# Mutating a minibinder against a hydrogenase maturation endopeptidase

The target was a HyaD/HybD family hydrogenase maturation endopeptidase from Chloroflexota; the sequence shown may be one domain of it.

Target: MIERAFKTLVLGVGNKLMSDEGIGVHVIERLASRYKLPEEVQVLDGGTLGLDLLYYLEGIENLLIVDAAQTGREAGTMIRLEDDEVPAFMSVKISPHQMGVPDMLAAAKMKDIYPKRLVLWGIQPDEITLSLDLSPTLASKVDSLTDKLVDELRGWGYEPIPVS

Starting minibinder, 75 residues, the first template: MKRIIIYVLNVNTFDFSDEVLREIVEKLKKILKSEEKIDREMEFDLTSEADGNTYRVLVVFSDDGKTFIKRIERV

Predicted complex (target, then binder):
């Protein structure tokens, strides 16, 4: 039996122990609980794994990231970044993660495994405290942010199937 | 009073229930608030009320005051 190869990675990043910094993990948990995804789509809790994430980029053509993002806007503001916008944004907006998305993307480019399509959905955090609970503001946004990820997958030609 | 910030290093929190993670975080908070001198790393065991399993937690403290959960393993 040949091991299946993923072409698309949906990556939630962040620190689940620090309230709104865990929003990316919460959203992919919601996505995975509510949808059956095609076999070539992998959903991954990237946590704060850093360069170990390069393993998961092998063979990936499409990368979809969800993370907390310091936008300078009010809490709960969503931002969509595409392709070259992602590293450009991350170079001037420092994430509180140790090994961040920019370092992973730079390493992927050096290893010639950079994805053909890259989208990041970010959301402005409200609270960054030691808690597994999202702030009320961000908790109210989990579903809409999950819907954004579903729309991106549909735009790439996938059809996530709601589970009942 | 120092702000408590806990990071996760090379641990996939998907492997553990939210209830277990809460118990670990609460125990670590008590250790950090005790004002005892803490070495650069420490290890503690926690038997979870949520699932009855015992977890061994390795914690590392950086010079800049950050706290890292480096390892959680079921023992």
């Amino acid at each position: 039996m040949i091991e299946r190869a993923f072409k698309t990675l949906v990556l939630g990043v962040g620190n689940k122990l620090m309230s709104d910094e865990g929003i990316g993990v919460h959203v992919i948990e919601r996505l995975a609980s509510r949808y059956k995804l095609p076999e070539e789509v992998q959903v991954l809790d990237g946590g704060t794994l850093g360069l170990d994430l390069l393993y998961y980029l092998e063979g990936i053509e499409n990368l979809l990231i969800v993370d907390a993002a310091q936008t300078g806007r009010e809490a709960g503001t969503m931002i969509r970044l595409e392709d070259d916008e992602v590293p450009a944004f991350m170079s001037v907006k420092i994430s509180p993660h140790q090994m961040g998305v920019p370092d992973m993307l730079a390493a992927a480019k050096m290893k010639d495994i950079y994805p053909k399509r890259l989208v990041l959905w970010g959301i402005q955090p409200d609270e960054i405290t030691l808690s597994l609970d999202l702030s009320p503001t961000l908790a109210s946004k989990v579903d809409s942010l999950t819907d954004k990820l579903v729309d991106e997958l549909r735009g790439w030609g996938y059809e996530p199937i709601p589970v009942s | 009073m120092k702000r408590i910030i806990i990071y996760v290093l090379n641990v996939n929190t998907f492997d553990f229930s939210d209830e277990v993670l809460r118990e670990i975080v609460e125990k670590l908070k008590k250790i950090l608030k005790s004002e005892e001198k803490i070495d650069r790393e420490m290890e503690f065991d926690l038997t979870s009320e949520a699932d009855g399993n015992t977890y061994r937690v390795l914690v590392v403290f950086s010079d800049d005051g950050k706290t890292f959960i480096k390892r959680i393993e079921r023992v």

Every structure and every outcome below is a prediction model's reading of the interface, not a laboratory measurement.

## The first helix and the first strand

The first mutant carried K33P, near the end of the binder's first helix. The affinity conferred by K33P was predicted to equal that of the template, which therefore stayed as it was. K33 had no steady contact with the target, and P33 had none either. Elsewhere, the binder's I4 lost its contact with the target's L130. A side chain that does not meet the target has little direct influence on binding, which may be why even a change from a charged lysine to proline made no clear difference.

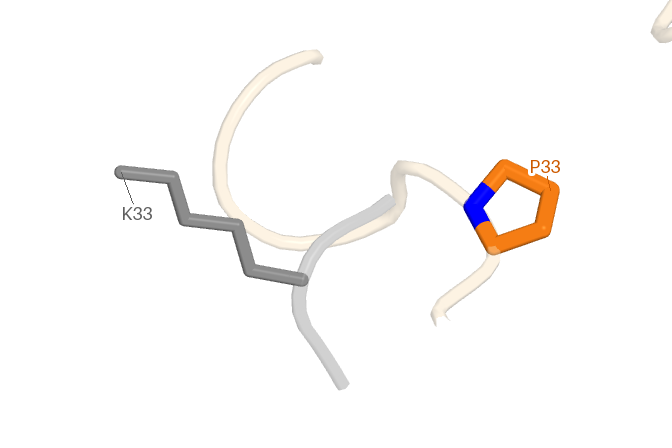
Close-up of K33P, with the old binder laid onto the new pose, the old side chain in gray and the new one in orange; no residue of the target, which would be blue, is close enough to be drawn. In every panel, a dashed line is a polar contact in that particular model; the description keeps to bonds found in a majority of the models.

The next mutant combined L9E, in the binder's first strand, with K33E, in the first helix. The interface with the target after L9E/K33E was predicted to be plausibly more stable, and this double mutant became the template. L9 had made only slight contact with the target's T48 and Q98; E9 made equally slight contact with T48 and H97. Position 33 stayed clear of the target. A polar glutamate may suit the polar surroundings of position 9 better than a greasy leucine does, but the two mutations came together, so the gain cannot be assigned to either one.

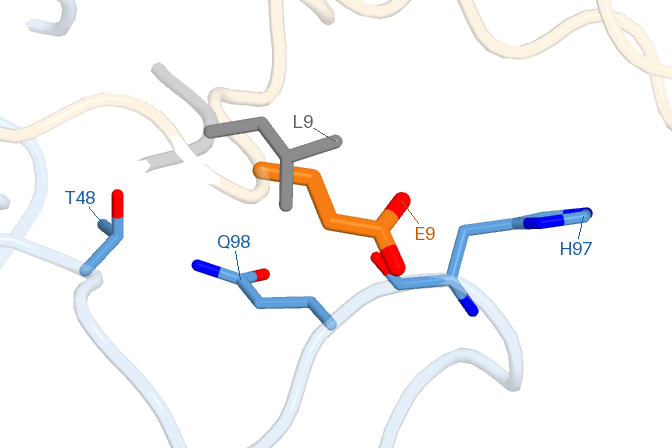
Close-up of L9E, with the target's T48, H97 and Q98.

V8L changed the neighboring strand residue. Once V8L was introduced, the interaction between the binder and the target was predicted to strengthen, and L8 was carried forward. V8 had rested against the target's L17, while its backbone hydrogen-bonded to T48. In the mutant the backbone bond to T48 remained, and the side chain now lay against the target's N15. Leucine is larger than valine and equally nonpolar, so the likeliest reading is that the extra bulk filled space at this edge without disturbing the backbone.

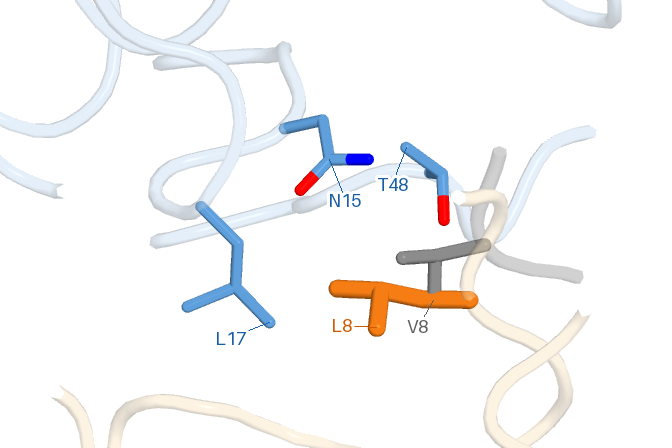
Close-up of V8L, with the target's N15, L17 and T48.

## The opening loop and the buried face of the helix

I4V came next, in the loop that opens the binder chain. Here is the takeaway for I4V: binding was predicted to hold steady, so the template kept I4. That isoleucine had touched the target's M18 and L130 only lightly; V4 kept the light touch on M18 and lost the one on L130. Valine is slightly smaller but just as nonpolar, and trimming a contact that was already weak probably cost little.

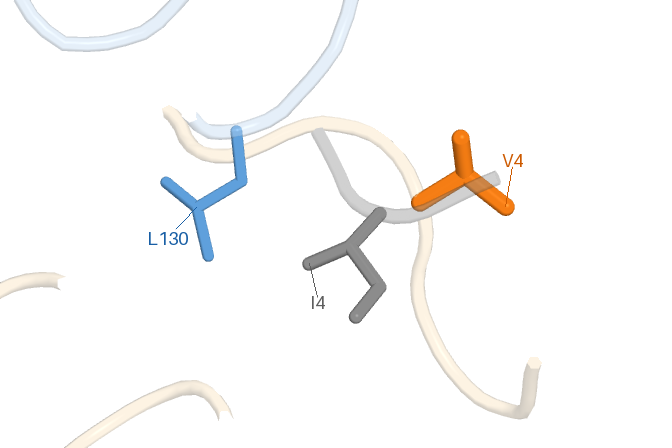
Close-up of I4V, with the target's L130.

L21N placed an amide in the middle of the binder's first helix. Against the target, the L21N mutant was predicted to perform far worse than the template, and it was dropped. L21 had packed against two leucines of the target, L17 and L132. With N21 the model no longer placed the binder confidently, so there were no new contacts to interpret. Polar asparagine is a poor partner for a pair of leucines, and losing that nonpolar contact is the probable cause.

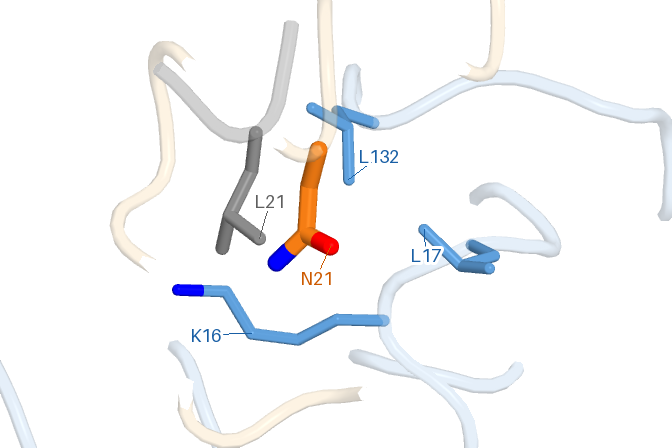
Close-up of L21N, with the target's K16, L17 and L132.

V25Y lay one turn further along the same helix. The affinity conferred by V25Y was predicted to trail that of the template by a wide margin, and V25 was kept. This valine had sat among three leucines of the target, L17, L130 and L132. The mutant's binding pose was again too uncertain to read contacts from. Tyrosine is far bulkier than valine and carries a polar hydroxyl, so it probably did not fit where the small side chain had.

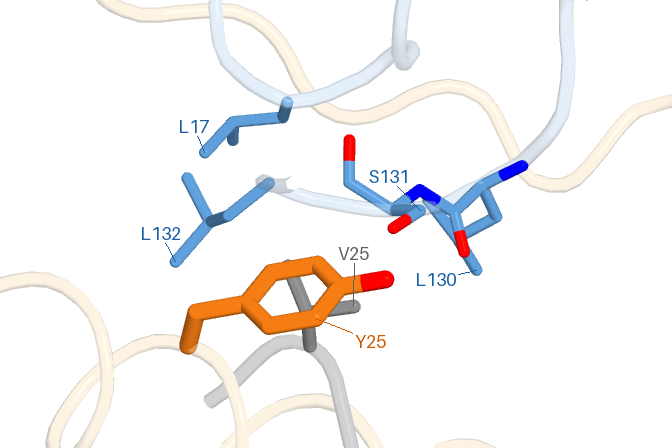
Close-up of V25Y, with the target's L17, L130, S131 and L132.

The following mutant joined F14W, in the loop before the first helix, to V25E. The interface with the target after F14W/V25E was predicted to be plausibly much less stable, and the template did not change. F14 had rested against the target's D45, and V25 against the same three leucines as before. Neither new side chain could be placed with confidence. A negative charge among leucines is unfavorable, which makes V25E a reasonable suspect, but this mutant alone cannot separate its effect from that of F14W.

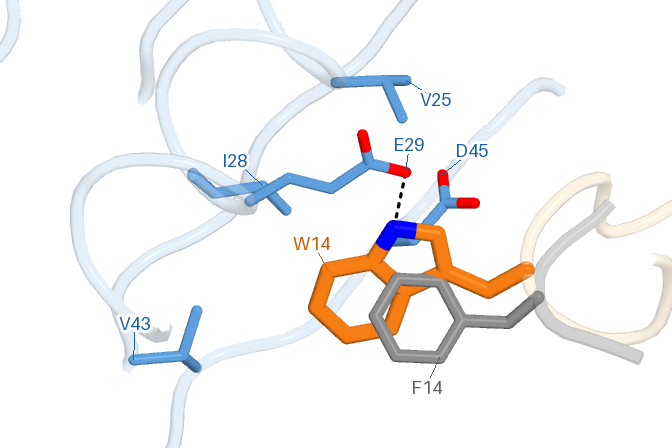
Close-up of F14W, with the target's V25, I28, E29, V43 and D45.

## Position 14 and the charged side of the helix

R3N, in the opening loop, was then paired with F14M. Once R3N/F14M was introduced, the interaction between the binder and the target was predicted to persist essentially unaltered, and neither mutation was carried forward. R3 had only grazed the target's I128, and N3 made no steady contact. M14, like F14 before it, lay against the target's D45. Since methionine preserved that contact without an aromatic ring, the ring itself may matter little here.

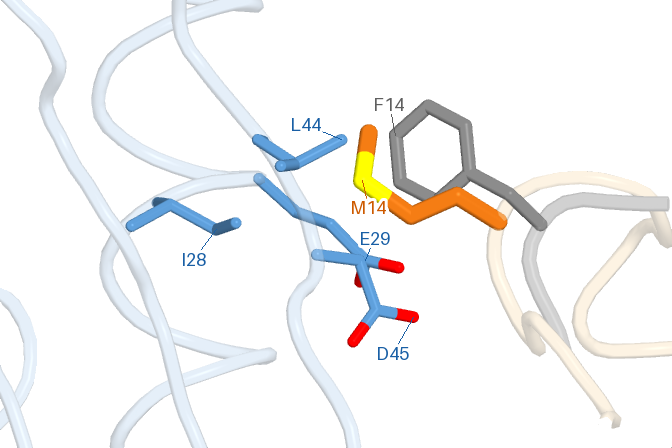
Close-up of F14M, with the target's I28, E29, L44 and D45.

R22K exchanged one positively charged helix residue for another. Here is the takeaway for R22K: binding was predicted to deteriorate, and R22 stayed in the template. R22 had formed a salt bridge with the target's D133. K22 lost it and instead lay against L132. There were shifts nearby too: the binder's I6 exchanged M18 for L17, L8 lost N15, and L21 lost L17. The missing salt bridge is the simplest explanation, and it suggests that keeping the charge was not enough when the shape of the side chain changed.

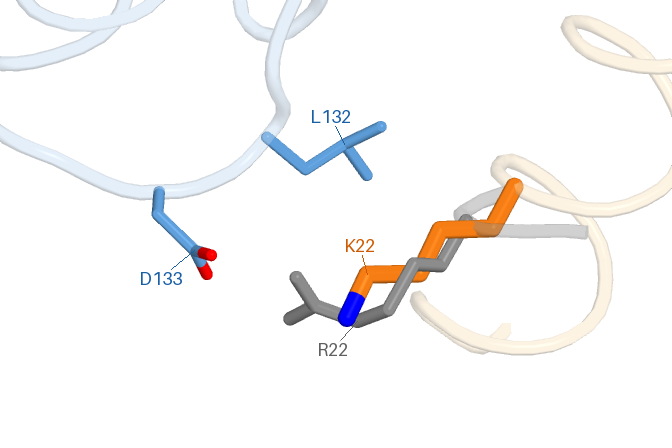
Close-up of R22K, with the target's L132 and D133.

F14A returned to position 14, this time alone. Against the target, the F14A mutant was predicted to perform better than the template, and it took over that role. The much smaller A14 still lay against the target's D45, and the binder's Y7 gained a contact with P96. A large nonpolar ring has little to offer a charged aspartate, so removing it may have relieved an awkward fit.

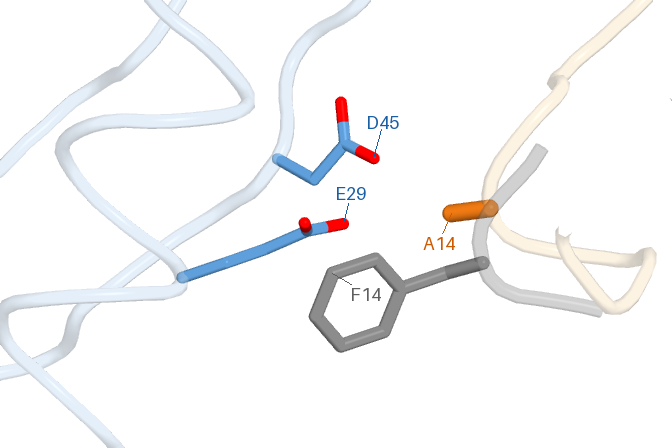
Close-up of F14A, with the target's E29 and D45.

I4Y in the opening loop was combined with D18L near the start of the first helix. The affinity conferred by I4Y/D18L was predicted to trail that of the template badly, and both mutations were discarded. I4 had packed against the target's L130; Y4 made only light contact with M18, T129 and L130. D18 had formed a salt bridge with the target's K16 and lain against L132, although its negative charge was also close to that of E29. L18 kept the contact with L132 but could not form the salt bridge. That loss may have outweighed any relief from the repulsion by E29, though I4Y could have contributed as much.

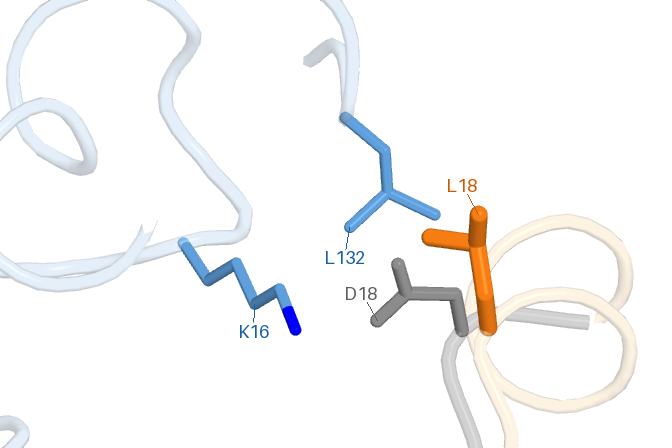
Close-up of D18L, with the target's K16 and L132.

## The loops around the helix, and positions facing away

R3N reappeared, now with I6V, both in the opening loop. The interface with the target after R3N/I6V was predicted to be plausibly more stable, and the pair entered the template. N3 gave up the light touch on the target's I128. V6 kept its backbone hydrogen bond to N15 and its contact with L130, but lost M18. Elsewhere, the binder's Y7 lost P96 and R22 lost L132. The contacts therefore became fewer, not more, and do not explain the gain. It belongs to the pair, since neither mutation was tried alone.

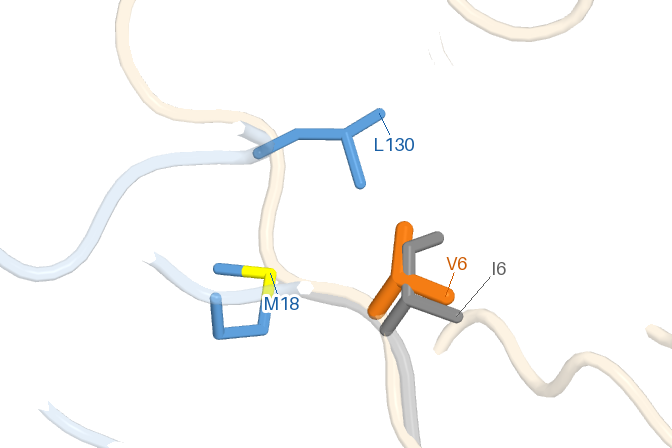
Close-up of I6V, with the target's M18 and L130.

K30E reversed a charge on the first helix. Once K30E was introduced, the interaction between the binder and the target was predicted to continue much as before, and K30 was kept. Neither K30 nor E30 had a steady contact with the target. Even a reversed charge probably matters little at a position this far from a partner.

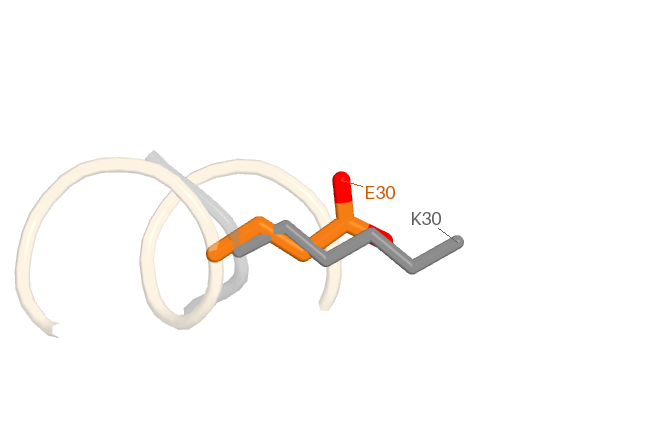
Close-up of K30E; no target residue is close enough to be drawn.

N12R altered the loop that follows the first strand. Here is the takeaway for N12R: binding was predicted to hold steady, and N12 remained in the template. Both N12 and R12 lay against the target's L49. Elsewhere, the binder's T13 gained a contact with K16 while L28 lost one with L130. The positive charge formed no salt bridge, so arginine's added length and charge seem to have brought nothing useful.

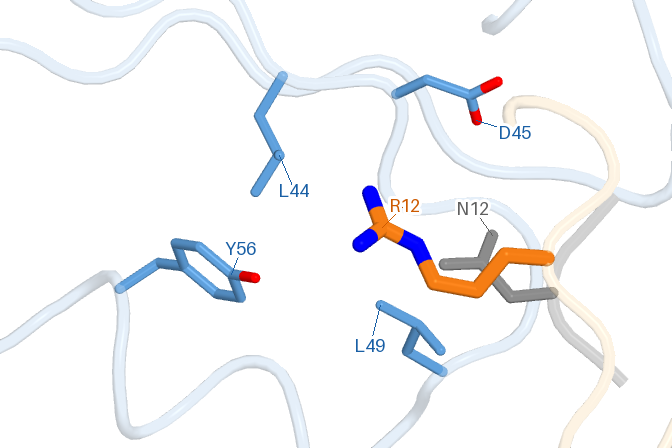
Close-up of N12R, with the target's L44, D45, L49 and Y56.

N12R was tried again, together with I5M in the opening loop. Against the target, the I5M/N12R mutant was predicted to perform on par with the template, which was left unchanged. I5 had touched the target's M18 and I128 lightly, and M5 packed more fully against both. R12 again met L49. Methionine is long, flexible and nonpolar, which fits the fuller contact, but that contact did not translate into a better predicted outcome.

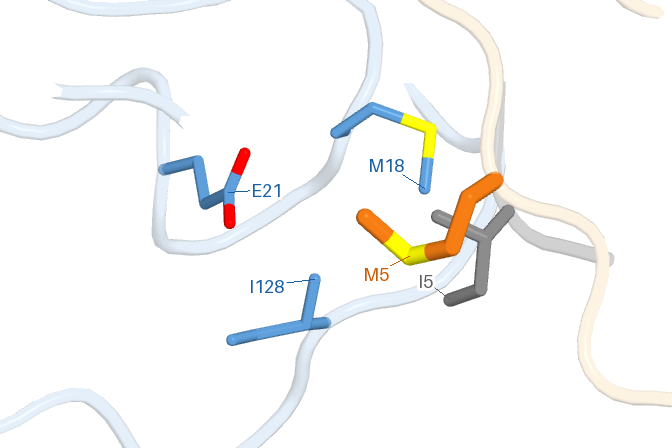
Close-up of I5M, with the target's M18, E21 and I128.

I5M was also combined with D15Y, in the loop just before the first helix. The affinity conferred by I5M/D15Y was predicted to equal that of the template, so I5 and D15 both stayed. M5 once more packed against the target's M18 and I128. Position 15 had no steady contact with the target as either aspartate or tyrosine, which may be why replacing a charge with an aromatic ring there had no visible effect.

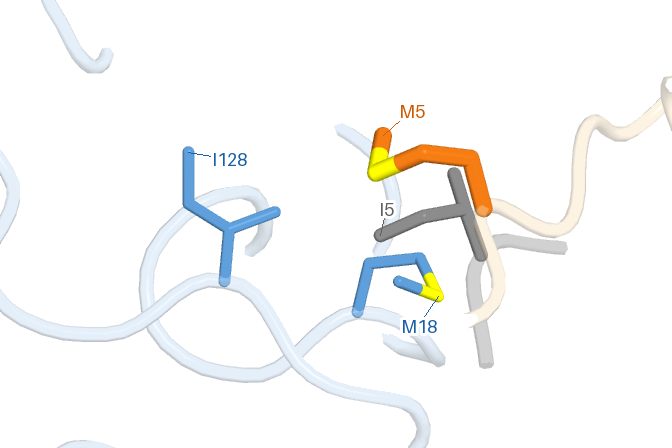
Close-up of I5M in the mutant that also carried D15Y, with the target's M18 and I128.

K2R, close to the start of the chain, was paired with D39E in a later loop. The interface with the target after K2R/D39E was predicted to be plausibly as stable as before, and the template stood. None of the four side chains, old or new, held a steady contact with the target, though the binder's R22 gained one with L132. Both mutations preserved charge at positions away from the interface, so little change would be expected.

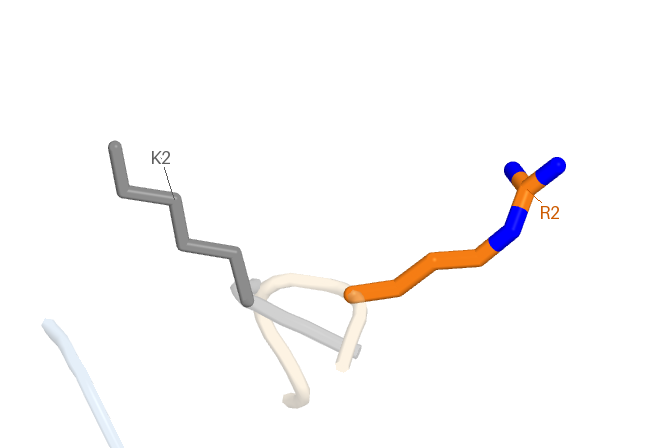
Close-up of K2R; no target residue is close enough to be drawn.

## The final binder and what this target wants

The best design was the template left by R3N/I6V. It also carried V8L, L9E, F14A and K33E, and it was predicted to bind far better than the starting minibinder, with a confidently modelled interface.

Final binder: MKNIIVYLENVNTADFSDEVLREIVEKLKKILESEEKIDREMEFDLTSEADGNTYRVLVVFSDDGKTFIKRIERV

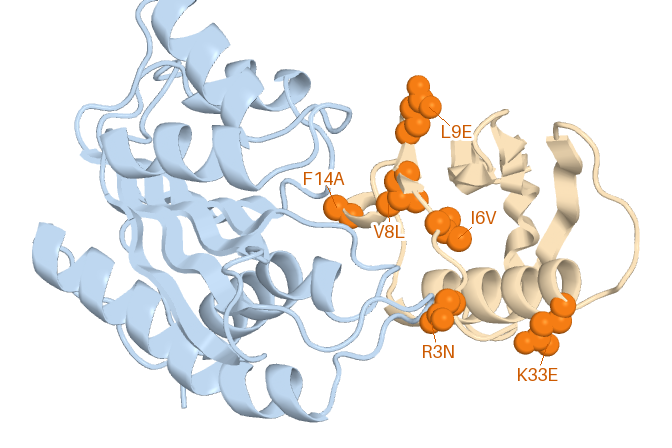
The whole final complex, with the target in pale blue, the binder in pale orange, and the side chains that differ from the start as orange spheres.

The predictions favor a nonpolar helix face against the target's L17, L130 and L132. The binder's L21 and V25 carried much of it: asparagine at 21 and tyrosine at 25 were each predicted to be severely damaging, and glutamate at 25 appeared only in a failed pair. A leucine at 21 and a compact nonpolar side chain at 25 are the choices to keep.

Charge belonged at the edges of that face. Arginine at 22, paired with the target's D133, was favored over lysine. Aspartate at 18, paired with K16, looks worth keeping, although its only replacement was tested alongside I4Y. In the final model K29 also hydrogen-bonded to the backbone of the target's L130, but that position was never varied.

In the first strand, leucine was favored over valine at position 8. At position 14, beside the target's D45, alanine was favored over phenylalanine, while methionine, tested with R3N, gave no gain. Valine at 6 and asparagine at 3 were favored as a pair, as were glutamates at 9 and 33, with the individual contributions unresolved.

Changes at 2, 5, 12, 15, 30 and 39 brought no predicted benefit, even where methionine at 5 made fuller contact. For this target, the predictions favor protecting the leucine-facing helix and its charged edges, and avoiding polar or oversized side chains within that face, over simply adding contacts at the periphery.